Researcher: The target is the 3-deoxy-D-manno-octulosonate 8-phosphate phosphatase KdsC from an unclassified Helicobacter.

Target sequence: MITAKEKQLKKDLIIKKAHIELIVLDIDGTLTDGKVYYLEGTKQDSMKCFDVKDGLGIVKWLKIAKKELALISGRKSKSSEFRASELGIKYVYTGIQDKAKCLETLISKLKLIPQNVAVMGDDENDLNMFKMAGLSYAPKDAYKSVVKAADVVVSKKGGEGAVREMIEDLLKVRNSFNYTKDSI

Starting minibinder sequence: ETYIFKLPLDDDDDDDIEEIRVRVDDNGRFDLNDIDDPTFIELLKIAAKYFGFSVNLDDDDDQ

Predicted structure:
Amino acid sequence: MITAKEKQLKKDLIIKKAHIELIVLDIDGTLTDGKVYYLEGTKQDSMKCFDVKDGLGIVKWLKIAKKELALISGRKSKSSEFRASELGIKYVYTGIQDKAKCLETLISKLKLIPQNVAVMGDDENDLNMFKMAGLSYAPKDAYKSVVKAADVVVSKKGGEGAVREMIEDLLKVRNSFNYTKDSI
Amino acid sequence: ETYIFKLPLDDDDDDDIEEIRVRVDDNGRFDLNDIDDPTFIELLKIAAKYFGFSVNLDDDDDQ
């Protein structure tokens, strides 16, 4: 049995989720597992592995829910740009030093407010974005301080369905509202 | 008309459901004027948007 305070917190969280119009994702450790692959002899700095379940979730958010999604990453990555293009993601920012400033500019460009923004990140360089969003998510395997700071910690790891779980958590809010006519 | 909105508050315990009663006026609007709890007002505004109802709340219309 949950307390009145716990009931209030759950209602407040539902309200926050219902206001989300923009998802912002880190790439490494969020959309991927965070591992970096270097090819010996070529000095190329990354391959990336993406979960197809996350991809379907992103397409549902963009095409069915008709909402927005952006990627903001500190690393430059052609594979991430290709993955974003293939999923129809319009807002892709790689090689970003100041993620919070990038996010601030994007929010203004889209004529949104912080309460419309949900962010997922996995490491300390994502914490400043959390402060600018109405709602923050972390993968299960996020760094300890990020898990502590996030509003929601999902049950899946980065690159292994964490993003899909975030998207489904946001989408299910509409389905949580049910009604009947009063028979009396 | 009166509608009963049901909102599950615990994914693991289906017994914790918040029920919120709201009247629909003759113009098809959710009448929120009798609802004192600001959280319920916000939840009903969201529900109204999802189901295609407008809301009737006196200090909201012309502000």
């Amino acid at each position: 049995m949950i307390t009145a305070k716990e009931k209030q917190l759950k209602k407040d969280l539902i309200i926050k989720k219902a206001h989300i119009e923009l998802i912002v994702l880190d790439i490494d450790g969020t959309l991927t597992d965070g591992k970096v692959y270097y090819l010996e002899g070529t000095k190329q700095d990354s391959m990336k592995c993406f979960d197809v379940k996350d991809g379907l979730g992103i397409v549902k958010w963009l095409k069915i829910a008709k909402k927005e999604l952006a990627l903001i990453s500190g690393r430059k990555s052609k594979s991430s740009e290709f993955r974003a293009s293939e999923l129809g993601i319009k807002y892709v920012y790689t090689g970003i030093q100041d993620k919070a400033k990038c996010l601030e500019t994007l929010i203004s460009k889209l004529k949104l407010i912080p309460q419309n923004v949900a962010v997922m990140g996995d490491d300390e360089n994502d914490l400043n974005m959390f402060k600018m969003a109405g709602l923050s998510y972390a993968p299960k395997d996020a760094y300890k301080s990020v898990v502590k700071a996030a509003d929601v910690v999902v049950s899946k790891k980065g690159g292994e369905g964490a993003v899909r779980e975030m998207i489904e958590d946001l989408l299910k809010v509409r389905n949580s509202f049910n009604y009947t006519k009063d028979s009396i | 008309e009166t509608y009963i909105f049901k909102l599950p508050l615990d994914d693991d315990d289906d017994d914790d459901i918040e029920e919120i009663r709201v009247r629909v006026d003759d113009n098809g609007r959710f009448d929120l004027n009798d609802i004192d709890d600001p959280t319920f007002i916000e939840l009903l505004k969201i529900a109204a948007k999802y189901f295609g109802f407008s809301v009737n709340l006196d200090d909201d219309d012309d502000q």

Modeller: All structures and binding outcomes here are computed predictions, and none is a measurement.

Researcher: What happens when the binder gets valine in place of Phe5, asparagine in place of Pro8 and phenylalanine in place of Tyr50?

Modeller: Predicted binding is improved, and this variant becomes the reference. Asn8, in the binder's first strand, forms a backbone hydrogen bond with target Ser176, plausibly because it has the amide hydrogen proline lacks. Val5 only grazes target Tyr179, which binder Phe53 now contacts. In the helix, Phe50 keeps the tyrosine's contacts with target Arg174 and Phe177. No single edit can be credited.

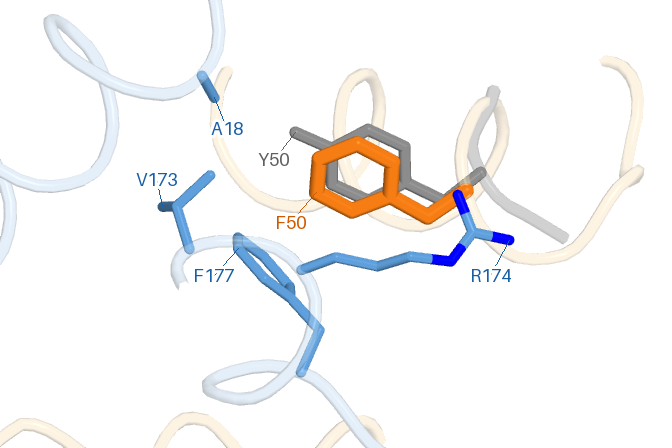
Phenylalanine in place of Tyr50 near target Arg174 and Phe177, with the old side chain gray, the new one orange and target residues blue. The close-ups each come from a single predicted structure, whose polar contacts are dashed; the text counts only contacts that most of the models share.

Researcher: How about isoleucine in place of Tyr3, threonine in place of Ile4 and asparagine in place of Asp16?

Modeller: Predicted binding is unchanged, so the reference stays. Ile3 still rests against target Tyr179 and Lys181, and Thr4 keeps the backbone bond to target Thr180. Asn16 gives up a loop salt bridge to target Lys10, which appears dispensable.

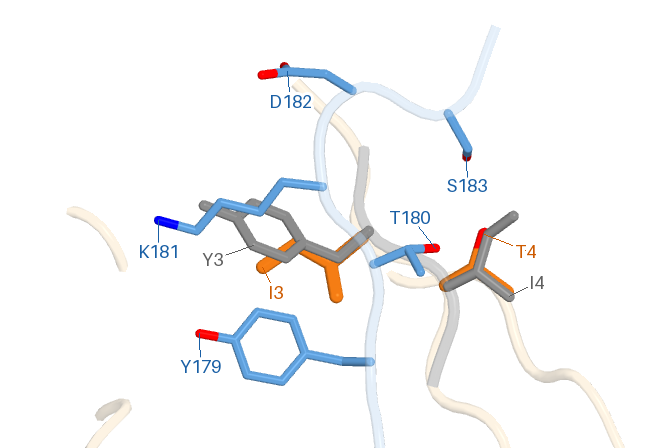
Isoleucine in place of Tyr3 and threonine in place of Ile4, beside target residues Tyr179 to Ser183.

Researcher: And tyrosine in place of Glu1, glutamine in place of Glu42 and lysine in place of Ala47?

Modeller: That is a large predicted loss. The variant has no reliable placement on the target, so only the old contacts are informative. Glu1 pairs with target Lys181, Glu42 hydrogen-bonds to target His19, and Ala47 lies against target Phe177. A long, charged lysine may fit poorly beside that ring.

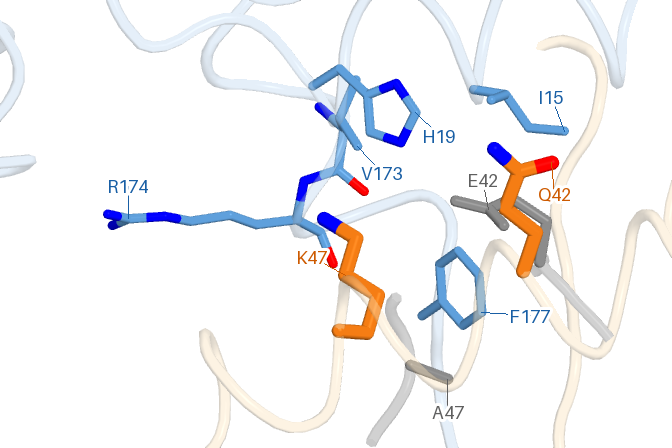
Lysine in place of Ala47 and glutamine in place of Glu42, with target Ile15, His19 and Phe177.

Researcher: What about asparagine in place of Asp16, glutamine in place of Glu18 and leucine in place of Phe51?

Modeller: The combination is predicted to be neutral and is not kept. Leu51 covers target Phe177, Asn178 and Tyr179 as phenylalanine does, suggesting that this helix position needs hydrophobic bulk more than a ring. Gln18 trades a salt bridge with target Lys11 for a hydrogen bond, and Asn16 still touches target Ile2.

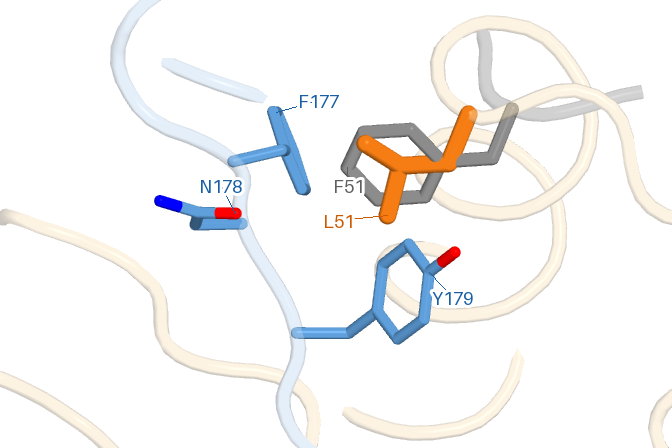
Leucine in place of Phe51, beside target Phe177, Asn178 and Tyr179.

Researcher: Suppose the binder has alanine in place of Asp11, alanine in place of Glu42 and arginine in place of Leu43.

Modeller: Predicted binding is sharply reduced, with no dependable model of the complex. In the reference, Leu43 nestles against target Lys11, Ile15 and Phe177, a largely nonpolar site where arginine's charge is probably unwelcome. The alanines also remove the side chains that bond to target Lys172 and His19, so the blame may be shared.

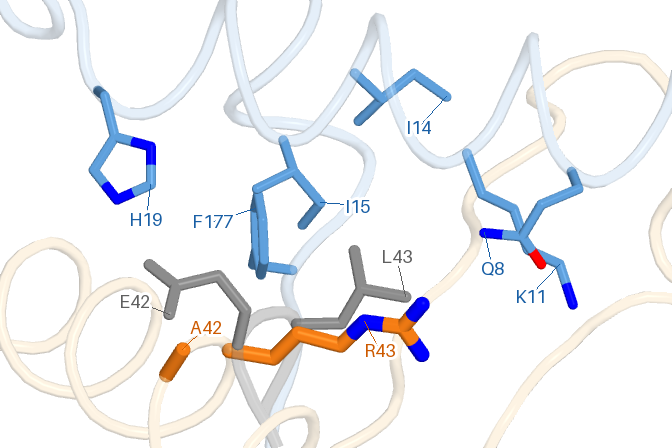
Arginine in place of Leu43 and alanine in place of Glu42, with target Lys11, Ile15, His19 and Phe177.

Researcher: What comes of valine in place of Ile4, valine in place of Arg21 and lysine in place of Ala47?

Modeller: These edits are predicted to be strongly deleterious, and the binder's position is again uncertain. Ile4 and Arg21 both meet target Asp182 in the reference, and valine cannot replace the arginine's salt bridge. Lys47 recurring in a heavy loss adds to the suspicion that it disturbs the packing on target Phe177.

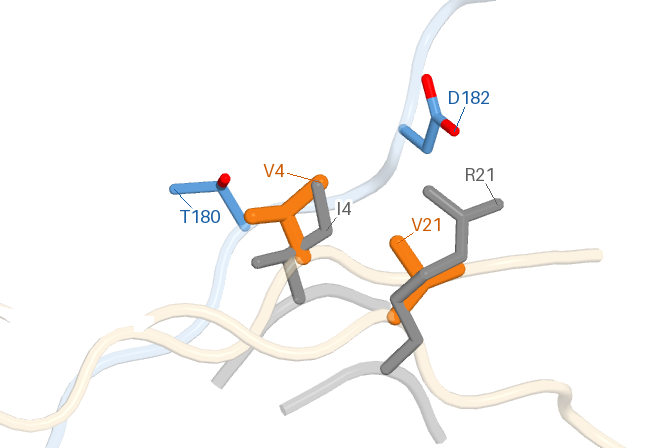
Valine in place of Ile4 and valine in place of Arg21, with target Thr180 and Asp182.

Researcher: How does the binder fare with methionine in place of Glu1, isoleucine in place of Tyr3 and histidine in place of Phe51?

Modeller: Predicted binding is reduced. Met1 touches target Lys181 without a salt bridge, and Ile3 retains only target Tyr179. His51 hydrogen-bonds to the backbone of target Phe177 but no longer packs against that residue or Asn178. Since leucine is tolerated here, histidine's polarity is a plausible cost.

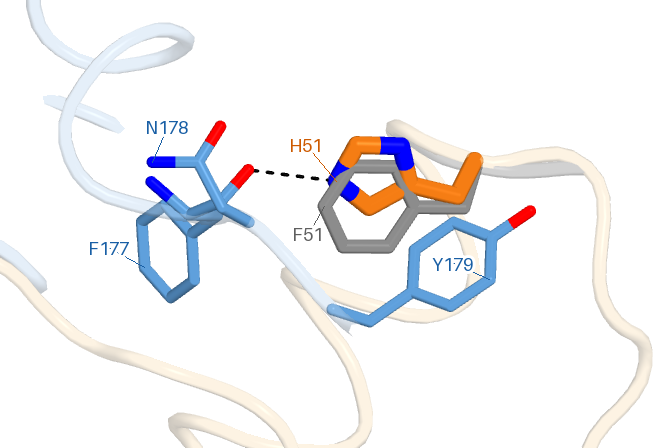
Histidine in place of Phe51, next to target Phe177, Asn178 and Tyr179.

Researcher: And glutamate in place of Val5, glutamine in place of Arg21 and proline in place of Phe53?

Modeller: The result is a large predicted loss. Glu5 hydrogen-bonds to target Tyr179, but Pro53 loses the phenylalanine's packing on that ring. Gln21 makes no lasting contact, and binder Thr2 and Ile4 also stop packing on target Asp182. The new polar bond seems a poor exchange for that support.

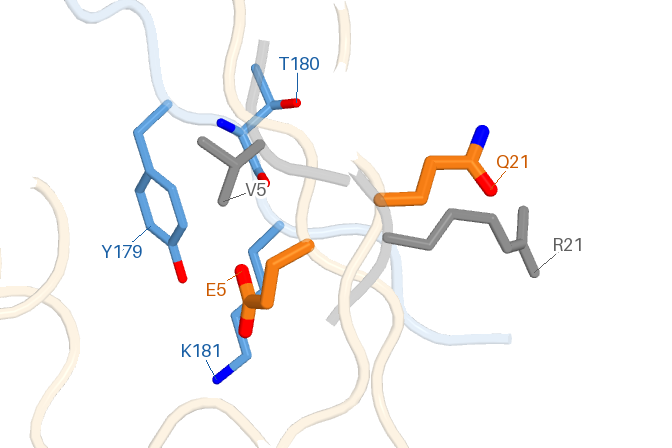
Glutamate in place of Val5 and glutamine in place of Arg21, with the old binder laid onto the new pose near target Tyr179, Thr180 and Lys181.

Researcher: What about valine in place of Tyr3, threonine in place of Ile4 and histidine in place of Phe51?

Modeller: This set is predicted to be deleterious. Val3 keeps the tyrosine's partners, and Thr4 adds a hydrogen bond to target Asp182. His51 again swaps packing on target Phe177 for a bond to its backbone. Both histidine variants fall behind, which points toward that edit without isolating it.

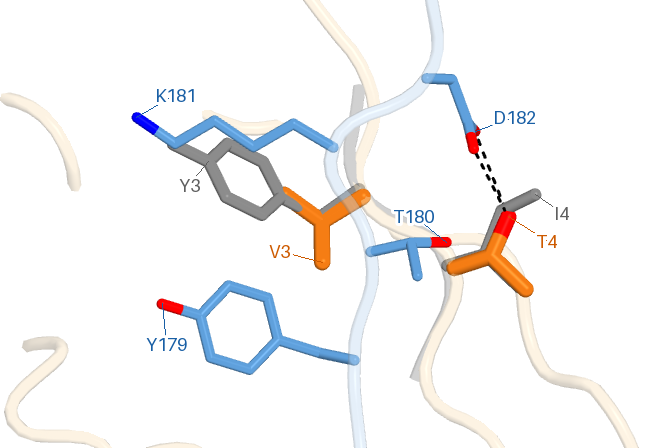
Threonine in place of Ile4 and valine in place of Tyr3, along target residues Tyr179 to Asp182.

Researcher: Take valine in place of Thr2, tyrosine in place of Asn8 and glutamine in place of Asp10.

Modeller: Predicted binding is unchanged, and the reference stands. Val2 and Tyr8 preserve the backbone bonds to target Asp182 and Ser176, which probably explains the tolerance, since strand pairing works with many side chains. Gln10, like the aspartate, only brushes target Lys10.

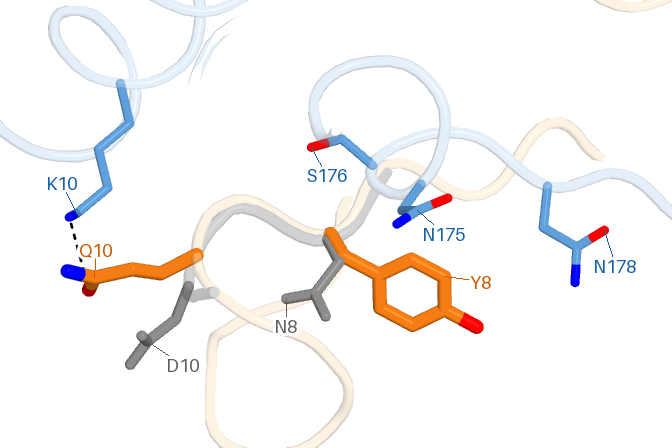
Tyrosine in place of Asn8 and glutamine in place of Asp10, with target Lys10 and Ser176.

Researcher: What follows from threonine in place of Lys6, tryptophan in place of Leu9 and aspartate in place of Lys49?

Modeller: A predicted loss follows. Thr6 keeps the backbone bond to target Asn178, and Trp9 reaches beyond target Lys7 and Lys10 to Lys11 and Ile14. However, Asp49 cannot pair with target Glu21 as lysine does, and binder Asp11 loses its salt bridge to target Lys172. The lost charge pairs may outweigh the broader packing.

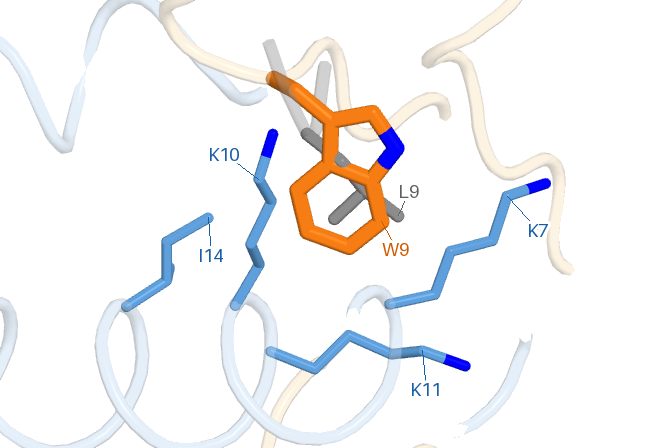
Tryptophan in place of Leu9, among target Lys7, Lys10, Lys11 and Ile14.

Researcher: And methionine in place of Glu1, valine in place of Ile4 and leucine in place of Ala47?

Modeller: Predicted binding is reduced. Met1 again forgoes the salt bridge to target Lys181, while Val4 keeps the isoleucine's contacts. Leu47 still touches target Phe177, but binder Phe51 loses contact with target Asn178. Crowding at position 47 would fit both this result and those with lysine.

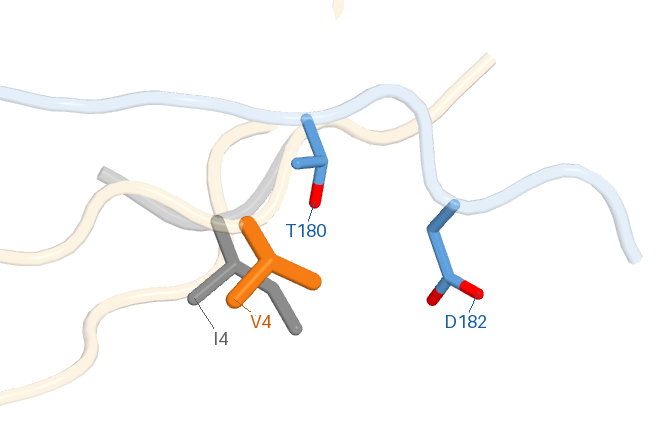
Valine in place of Ile4, beside target Thr180 and Asp182.

Researcher: How about glycine in place of Leu9, leucine in place of Glu42 and alanine in place of Phe51?

Modeller: Predicted binding is greatly reduced. Gly9 has no side chain to lay against target Lys7 and Lys10, and Leu42 keeps target Ile15 but loses His19. Ala51 reaches only target Tyr179, leaving Phe177 and Asn178. Thinner packing at several sites probably adds up.

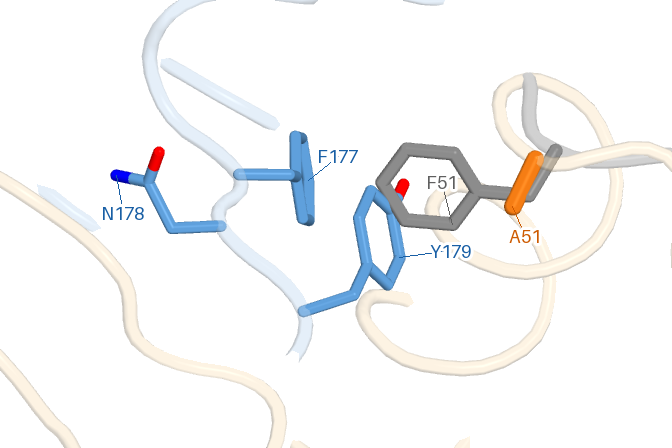
Alanine in place of Phe51, with target Phe177, Asn178 and Tyr179.

Researcher: What happens with threonine in place of Ile4, valine in place of Leu7 and tryptophan in place of Phe30?

Modeller: This is a predicted gain, and the variant becomes the reference. The hydroxyl-bearing Thr4 hydrogen-bonds to target Asp182, as binder Thr2 now does. Val7 keeps target Phe177 but leaves Ile14 and Ser176, while Trp30, in the third strand, makes no persistent target contact. Thr4 also appears in variants with no gain, so the contacts do not fully explain this one.

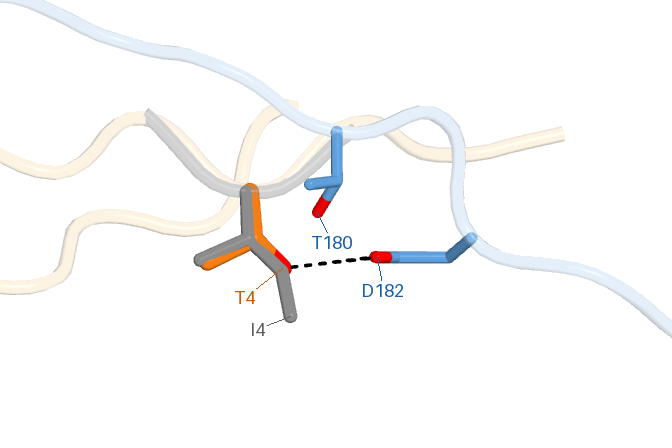
Threonine in place of Ile4, beside target Thr180 and Asp182.

Researcher: What about glutamate in place of Asp10, tyrosine in place of Glu18 and proline in place of Phe50?

Modeller: They are predicted to be highly deleterious, and no trustworthy bound arrangement emerges. In the reference, Asp10 and Glu18 pair with target Lys10 and Lys11, and Phe50 lies against target Arg174 and Phe177. Proline removes that ring and may distort the helix, along with its backbone bond to Arg174.

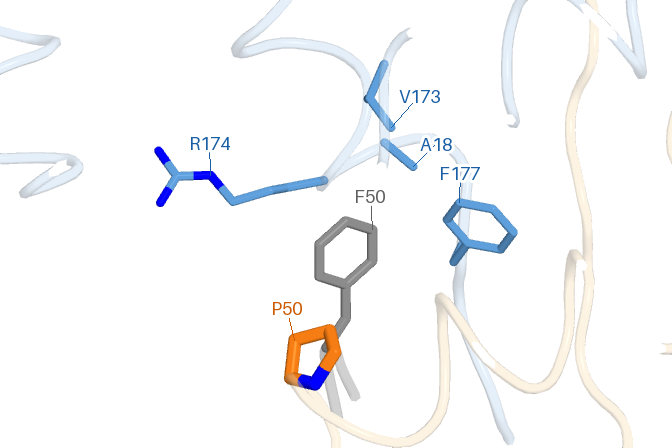
Proline in place of Phe50, with target Val173, Arg174 and Phe177.

Researcher: And arginine in place of Glu1, tryptophan in place of Arg21 and methionine in place of Leu43?

Modeller: The predicted loss is large. Arg1 puts a positive charge near target Lys181, and Met43 loses the leucine's contact with target Phe177. Trp21 cannot form the salt bridge to target Asp182, and the side-chain hydrogen bonds from binder Thr2 and Thr4 vanish too. Any of these could contribute.

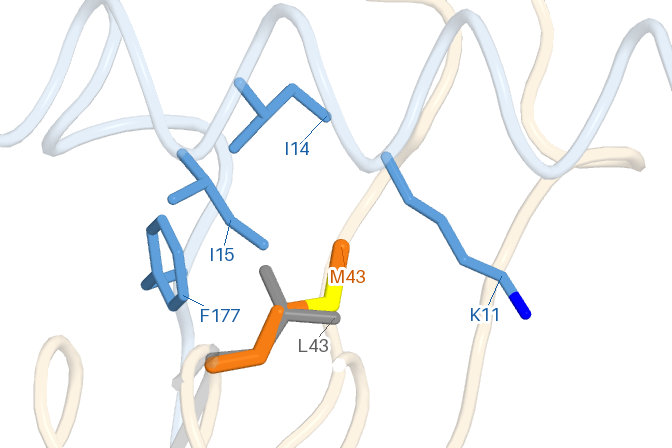
Methionine in place of Leu43, with target Lys11, Ile14, Ile15 and Phe177.

Researcher: How do glutamine in place of Glu1, glutamate in place of Asp16 and isoleucine in place of Phe50 compare?

Modeller: They are predicted to be neutral and are not carried forward. Ile50 keeps the packing on target Arg174 and Phe177, and Glu16 drops the salt bridge to target Lys10. Gln1 hydrogen-bonds to the backbone of target Asp182, perhaps offsetting its lost salt bridge to Lys181.

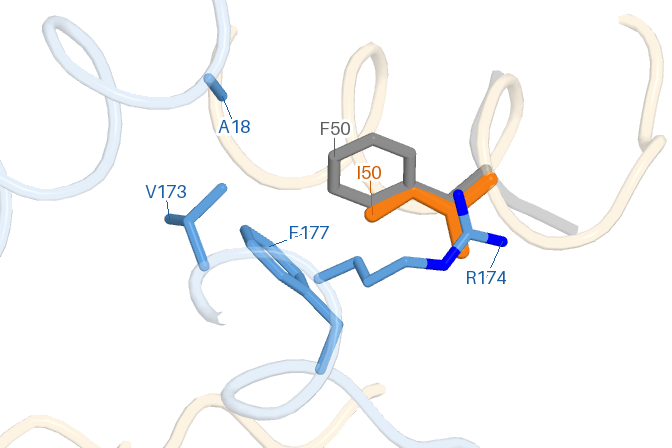
Isoleucine in place of Phe50, with target Val173, Arg174 and Phe177.

Researcher: Which design is best overall?

Modeller: It is the current reference, carrying Thr4, Val5, Val7, Asn8, Trp30 and Phe50. Its predicted binding is greatly improved over the start, and its interface is modelled with confidence.

Final sequence: ETYTVKVNLDDDDDDDIEEIRVRVDDNGRWDLNDIDDPTFIELLKIAAKFFGFSVNLDDDDDQ

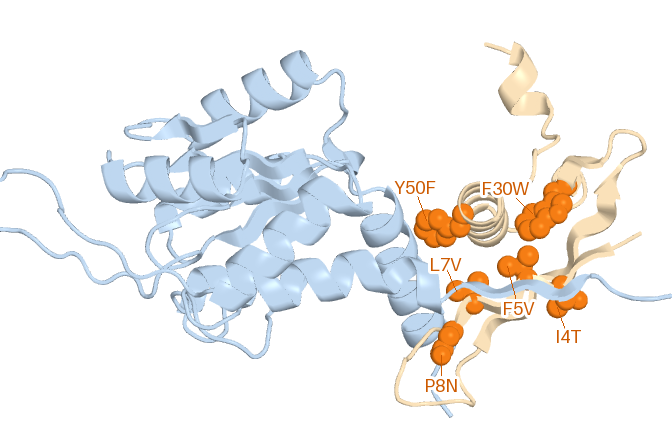
The final complex, with the target pale blue, the binder pale orange and the side chains that differ from the start as orange spheres.

Researcher: What does this target want from a binder?

Modeller: The predictions favor a strand whose positions 2, 4, 6 and 8 pair through the backbone with target Asp182, Thr180, Asn178 and Ser176. Side chains there have some freedom, though proline at 8 cannot donate its bond. They also favor hydrophobic cover for target Phe177 and Tyr179: binder Leu43, a small Ala47, phenylalanine or isoleucine at 50, phenylalanine or leucine at 51, and Phe53.

Around that core, the favored binder keeps Arg21 facing target Asp182, Lys49 facing target Glu21, and glutamate or glutamine at position 1. Every variant replacing Arg21 carries a large predicted loss, whereas the charges at 16 and 18 seem expendable. The predictions argue against charge at 43 or 47, bulk at 47, histidine or alanine at 51, proline at 50 and a positive residue beside target Lys181. Each of these preferences is inferred from edits made in combination.